Q: How can a binder get a hold on exposed aromatic rings and small side chains along a helical surface? That is the problem posed by this site on the polyhydroxyalkanoic acid system protein from Pseudomonas.

The target is: MANVKITREHNLGLDKALASARALVDGLAEQYGLTTYWSDTGVTVKHGLTGITGTLEVTDKVVTVFVELNFLQSAFKGVIESTINSILNKELG

The starting minibinder, 87 residues long, is: SSPAGQEKFLKKMQPVLLQIHNLQQKYKAAGNDKKLKAKLRKKIIKKLKKAVEITQDFIDENGLSDRELRQLPKFLIDVRPIFLPDN

Folding the sequences together gives this model.
Amino acid sequence: MANVKITREHNLGLDKALASARALVDGLAEQYGLTTYWSDTGVTVKHGLTGITGTLEVTDKVVTVFVELNFLQSAFKGVIESTINSILNKELG
Amino acid sequence: SSPAGQEKFLKKMQPVLLQIHNLQQKYKAAGNDKKLKAKLRKKIIKKLKKAVEITQDFIDENGLSDRELRQLPKFLIDVRPIFLPDN
């Protein structure tokens, strides 16, 4: 099994970065049927149908995304990394 | 399947799926350039054939668990982006 980990610098500050993450994750959760588990600085999500789990953590300087993949999902590791980077580029600038 | 068989499959398949993804992005970005789209479509088809070959080799060499067998149809759909729409 493989994992995806992406760390991305930002200059939004913690409050704005968390607000952006909340809006993004809430939208994705509604669109894709994700279960979310929020904390003070991040979120863990799980897609019930696929079993994919992900974690997003935010500091005042960086956002870190971690995705756990099963064996077959791991074949798409590079595709998932490219997709997450595109989303982060759009949201964090 | 075994961990060694899984690792071999992933080492072969991961770059192929990324290459297909990148070609699909270029295809979508090509707009109305039918000549470029035709060239990209041929490249994507070659990569899809490679992905099928890698999958067949894995199955022939390792077999599938019940869980893998139940997941295979979705995996094949995701590998086969036959949504290469005519322009």

A: It has to shield nonpolar surface from water while leaving polar groups satisfied. The starting design uses three helices, gathering Gln6, Phe9, Leu10, Phe58 and Glu68 around the target's Phe71. All structures and binding effects here come from a prediction model, not from laboratory measurement. Each variant is built on the best design so far, the incumbent, and compared with it.

Q: Take leucine in place of the binder's Phe9, with arginine in place of Lys74. Is that enhancing, neutral or detrimental?

A: Strongly detrimental, by prediction. Phe9 in helix 1 rests against the target's Phe71, while Lys74 in helix 3 only grazes the target's Thr50. The variant cannot be placed reliably. Losing the ring is a plausible cause, but the two changes cannot be separated.

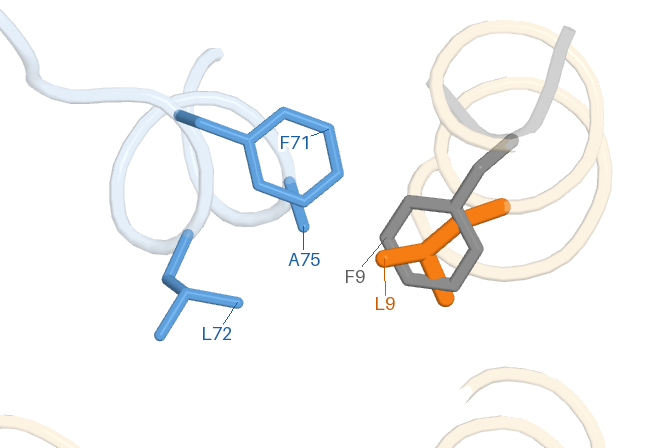
Leucine in place of Phe9, with the old side chain gray, the new one orange, and target Phe71, Leu72 and Ala75 blue. These views use one predicted model apiece and draw its polar contacts as dashes; the description keeps to bonds found in a majority of the models.

Q: Would serine in place of Leu17, with histidine in place of Glu68, tighten or loosen the grip?

A: Loosen it, the model predicts. Leu17 in helix 1 covers the target's Ala75 and Phe76; serine still touches Phe76 and hydrogen-bonds to the Ala75 backbone. Position 68 in helix 3 leaves the target's Phe71 to bond with the backbone of its Gly48, Leu49 and Gly51. The binder shifts and its Gln14 loses a hydrogen bond to the target's Ser74, so the new bonds apparently fail to repay the losses.

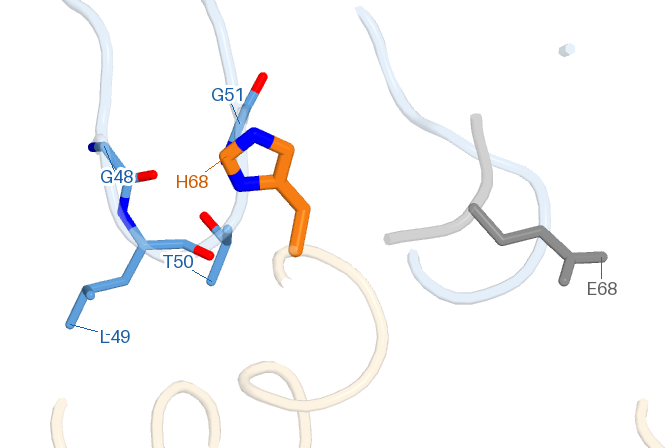
Histidine in place of Glu68 beside target Gly48 to Gly51, with the old binder laid onto the new pose.

Q: Does isoleucine in place of Phe9, with phenylalanine in place of Gln71, push affinity up or down?

A: Far down, in the prediction. Gln71 in helix 3 only brushes the target's Asn70 and Leu72, and the variant has no dependable pose. Suspicion falls again on the loss of Phe9, though it is not isolated.

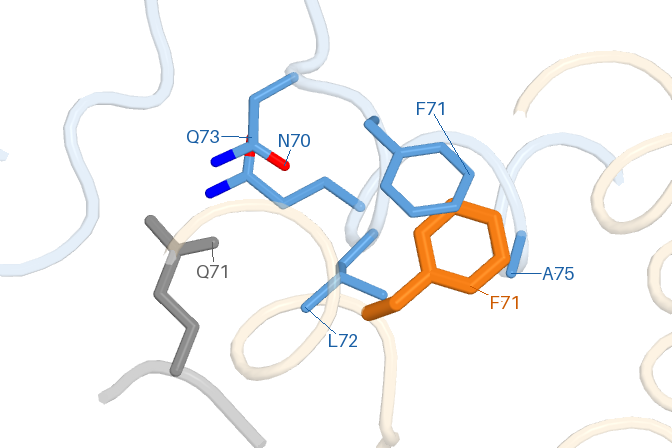
Phenylalanine in place of Gln71 near target Asn70 and Leu72, with the variant laid onto the earlier pose.

Q: With tyrosine in place of Phe9 and aspartate in place of Glu68, the variant binds about as well as the incumbent. True or false?

A: False; it is predicted to bind far worse. Both original residues touch the target's Phe71, and no convincing complex emerges. The added hydroxyl, the shorter acid or both may disturb that packing.

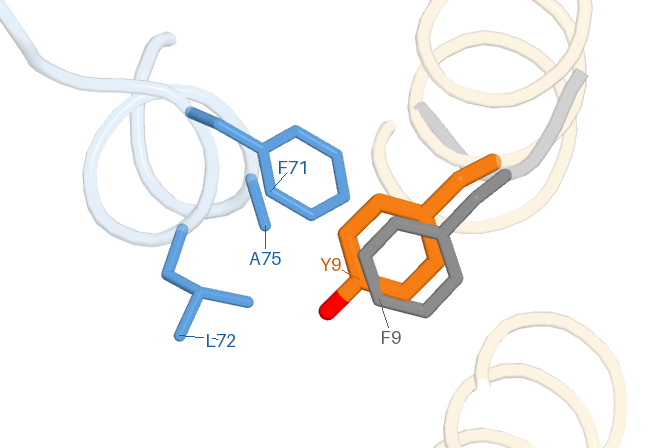
Tyrosine in place of Phe9 near target Phe71, Leu72 and Ala75, with the variant laid onto the earlier pose.

Q: Does valine in place of Gln6 undermine what the incumbent does well?

A: Yes, predicted binding suffers badly. Gln6 in helix 1 lies against the target's Phe71, and the variant's placement is uncertain. Valine is shorter and less suited to helices, either of which could matter.

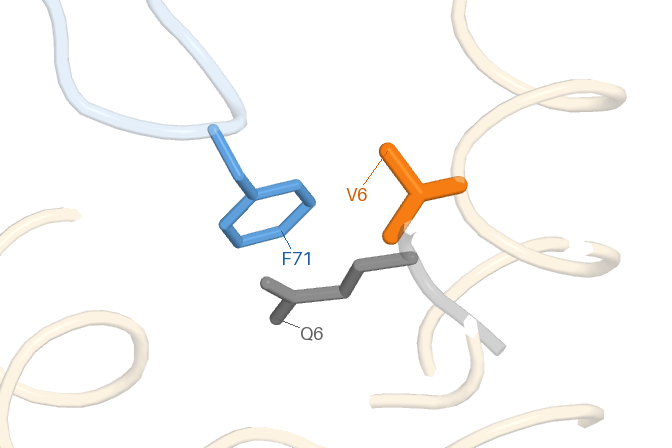
Valine in place of Gln6 beside target Phe71.

Q: How would you classify serine in place of Gln14: enhancing, neutral or detrimental?

A: Severely detrimental, as modelled. From helix 1, Gln14 hydrogen-bonds to the target's Ser74 backbone and touches its Ala75. Serine is probably too short to do the same, though there is no trustworthy pose to inspect.

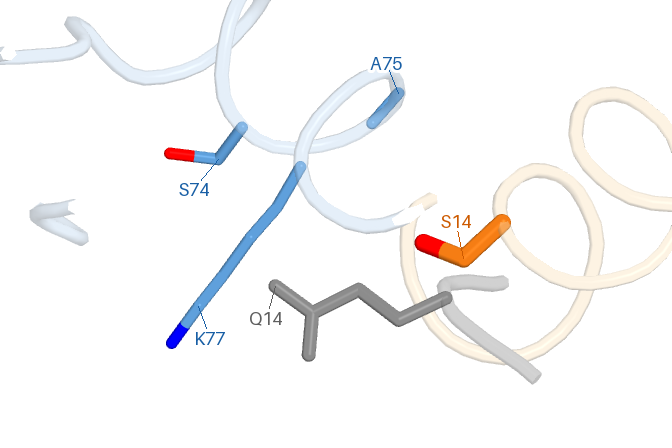
Serine in place of Gln14 near target Ser74, Ala75 and Lys77.

Q: Would alanine in place of Asp78 tighten or loosen the hold?

A: Tighten it, by prediction. Both side chains touch the target's Phe76 from helix 3, but alanine presumably spares the cost of holding a charge against a nonpolar ring, and it favors helices. The binder's Phe9 also gains contact with the target's Leu72. This variant becomes the incumbent.

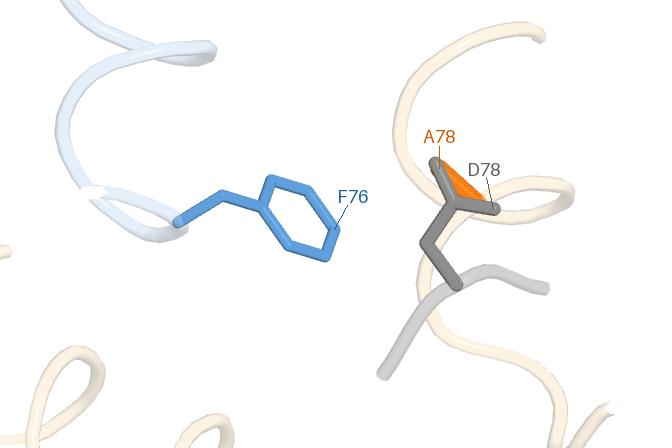
Alanine in place of Asp78 beside target Phe76.

Q: On that background, does valine in place of Gln6 move affinity up or down?

A: Far down again, the model says. Glutamine's contact with the target's Phe71 gives way to an unresolved interface, so Ala78 does not rescue this change.

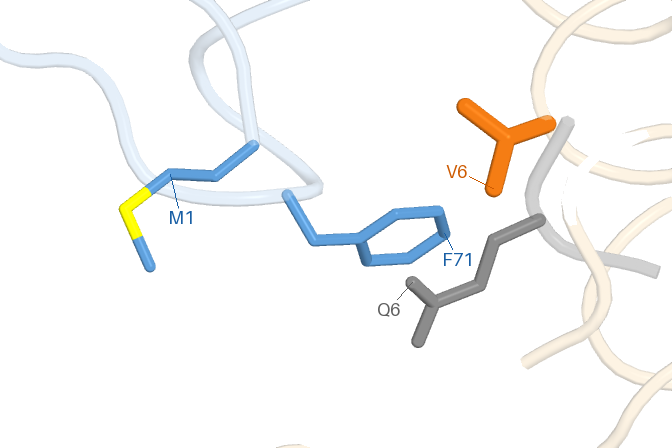
Valine in place of Gln6 with target Met1 and Phe71.

Q: Glutamate in place of the binder's Leu72 leaves binding about equal. True or false?

A: False; computed binding is far worse. This helix 3 leucine only skims the target's own Leu72, yet the variant has no reliable placement. So light a contact hardly explains the loss, though a charge may be unwelcome in nonpolar surroundings.

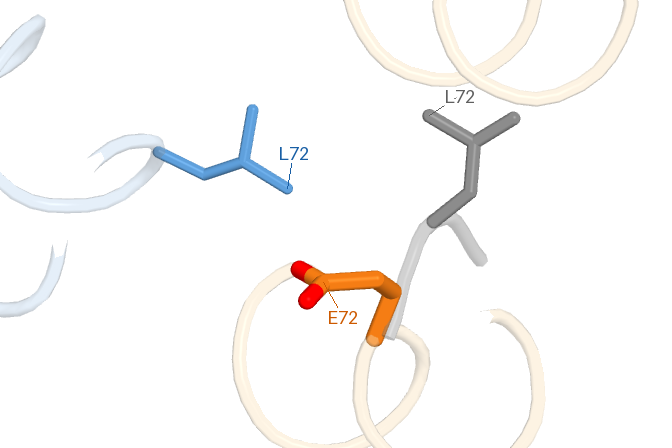
Glutamate in place of binder Leu72 beside target Leu72.

Q: Does tyrosine in place of Met13 undermine the incumbent?

A: Yes, and the predicted loss is large. Met13 in helix 1 fits against the target's small Ala75. The variant finds no credible pose, perhaps because a rigid ring cannot fit where flexible methionine does.

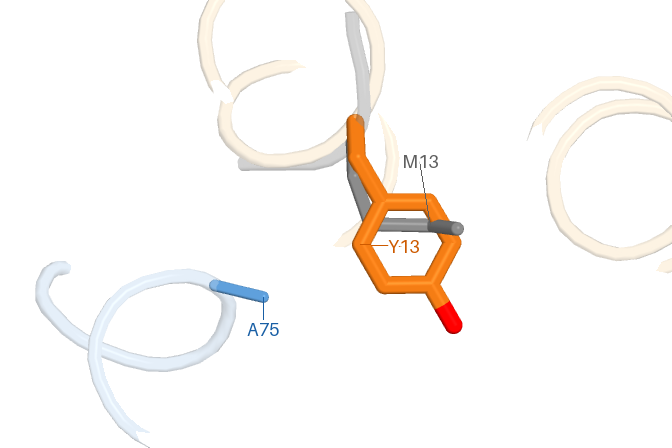
Tyrosine in place of Met13 beside target Ala75.

Q: Is lysine in place of Pro81 enhancing, neutral or detrimental?

A: Enhancing, in the model. Proline makes no lasting target contact, whereas lysine lies against Leu49 in a target loop. The binder's Leu72, Ile82 and Phe83 also gain contacts with the target's Leu72, Phe76 and Val79, respectively. Removing proline may let helix 3 settle more fully onto the site. The change is carried forward.

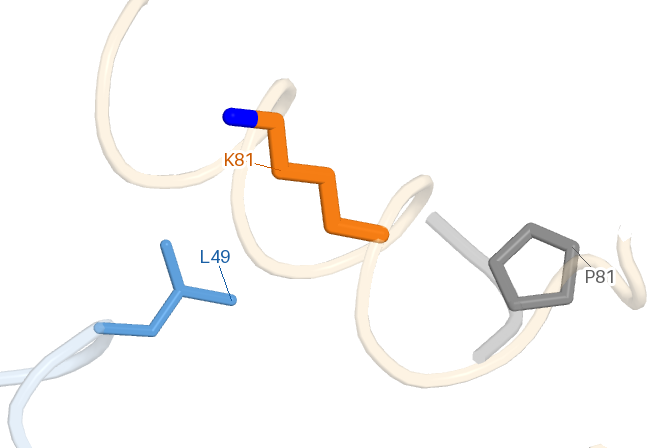
Lysine in place of Pro81 beside target Leu49, with the old binder laid onto the new pose.

Q: Would aspartate in place of Gly63, with arginine in place of Ile77, tighten or loosen the grip?

A: Tighten it, according to the prediction, and both changes are kept. Neither loop position 63 nor helix 3 position 77 steadily touches the target before or after, so contacts do not explain the gain, and neither change can take sole credit.

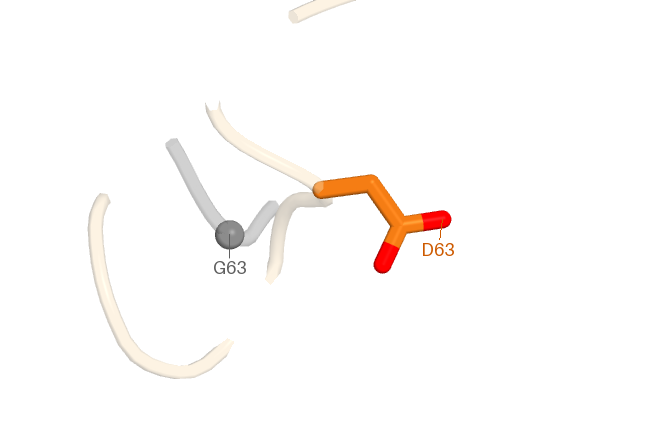
Aspartate in place of Gly63, with no target residue close enough to draw.

Q: Which way does affinity go with arginine in place of Gln6 and valine in place of Phe83?

A: Down, as computed. Arginine preserves the contact with the target's Phe71, but valine in helix 3 gives up Phe83's contacts with the target's Phe76 and Val79. The binder's Ile82 also leaves target Leu49, while its Ala78 picks up target Phe76. The missing ring seems the likelier cause, though arginine may contribute.

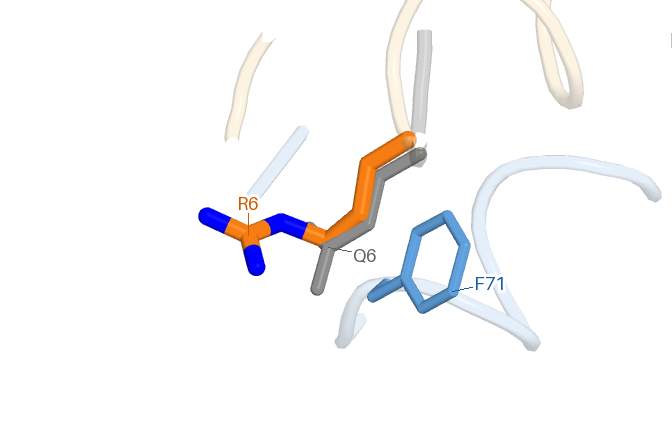
Arginine in place of Gln6 beside target Phe71.

Q: The variant with isoleucine in place of Lys28 binds about as well as the incumbent. True or false?

A: True, their predicted binding is about equal. Neither side chain at this helix 1 position consistently reaches the target, and the incumbent stays.

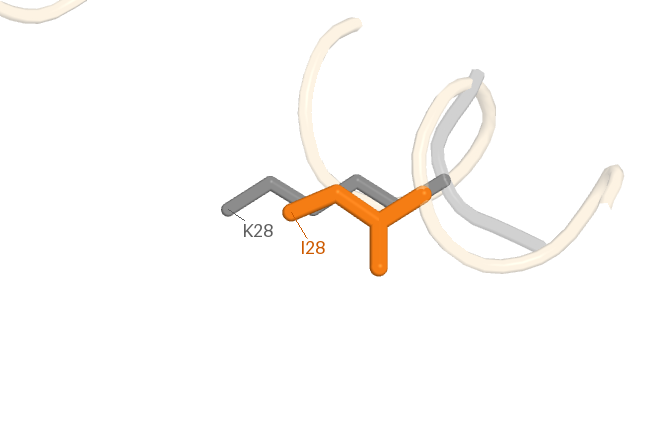
Isoleucine in place of Lys28, with no target residue close enough to draw.

Q: Does tryptophan in place of Phe58 undermine the existing fit?

A: Yes, it is expected to weaken binding. Phe58 meets the target's Phe71 from helix 2. Tryptophan keeps that contact and adds the target's Leu72, but the binder's Leu72 loses that same partner, suggesting that the larger ring crowds out a neighbor.

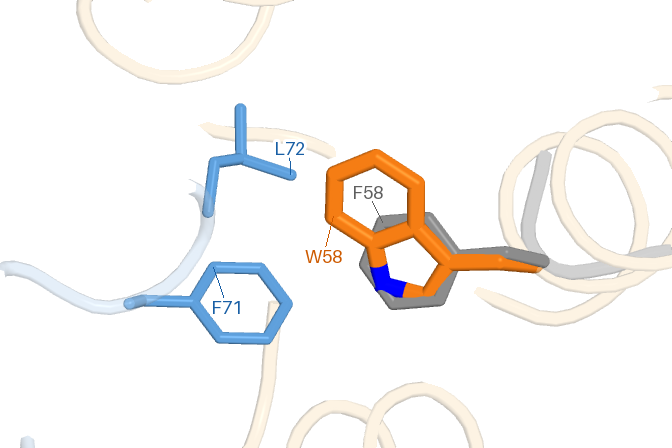
Tryptophan in place of Phe58 beside target Phe71 and Leu72.

Q: Classify glutamate in place of Leu17: enhancing, neutral or detrimental?

A: Highly detrimental, by prediction. Glutamate retains leucine's contacts with the target's Ala75 and Phe76 and adds hydrogen bonds to the backbone of its Gly78 and Val79. But the binder shifts, pulling Leu10 and Gln14 off the target's Ser74. The Ser17 variant shows the same losses, which suggests that leucine helps keep helix 1 aligned.

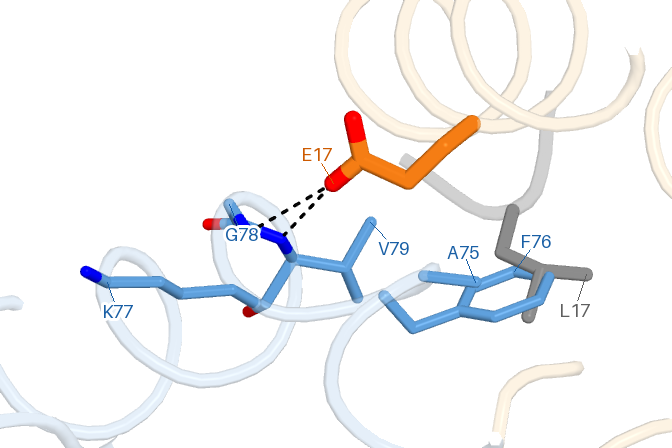
Glutamate in place of Leu17 beside target Ala75 to Val79.

Q: Which design comes out best overall?

A: The one combining Asp63, Arg77, Ala78 and Lys81. Its interface is modelled with confidence, and it is predicted to bind far better than the start.

Its sequence is: SSPAGQEKFLKKMQPVLLQIHNLQQKYKAAGNDKKLKAKLRKKIIKKLKKAVEITQDFIDENDLSDRELRQLPKFLRAVRKIFLPDN

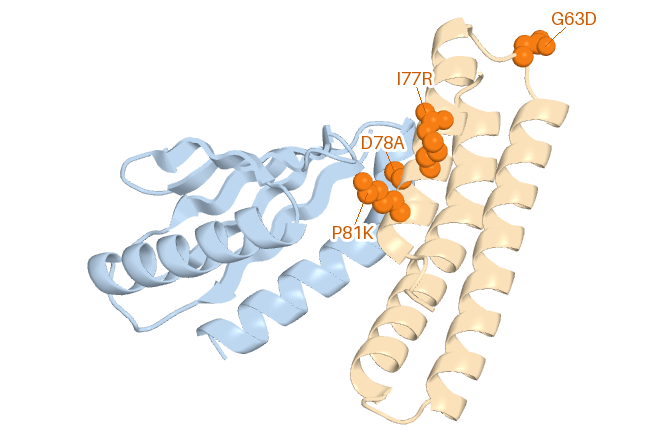
The final complex, with the target pale blue, the binder pale orange, and side chains that differ from the start as orange spheres.

Q: What does this target want from a binder?

A: The predictions favor close, largely nonpolar packing around its two exposed rings. The binder's Gln6, Phe9, Leu10 and Phe58 enclose target Phe71, while its Leu17, Phe75, Val79, Ile82 and Phe83 cover target Phe76. Flexible Met13 suits target Ala75, and leucine suits binder position 72. Two polar side chains supply hydrogen bonds: Gln14 to the target's Ser74 backbone and His21 to its Ser82. In helix 3, the model prefers small, uncharged Ala78 and helix-compatible Lys81, both ending up against target Leu49.

The predictions disfavor acids at binder positions 17, 72 and 78, proline at 81, shorter side chains at 6 and 14, and larger ones at 13 and 58. Keeping Phe9 and Phe83 also looks prudent, though that evidence comes from paired changes. Extra hydrogen bonds bring no predicted benefit here when they come with a shift that pulls helix 1 away from the target's Ser74.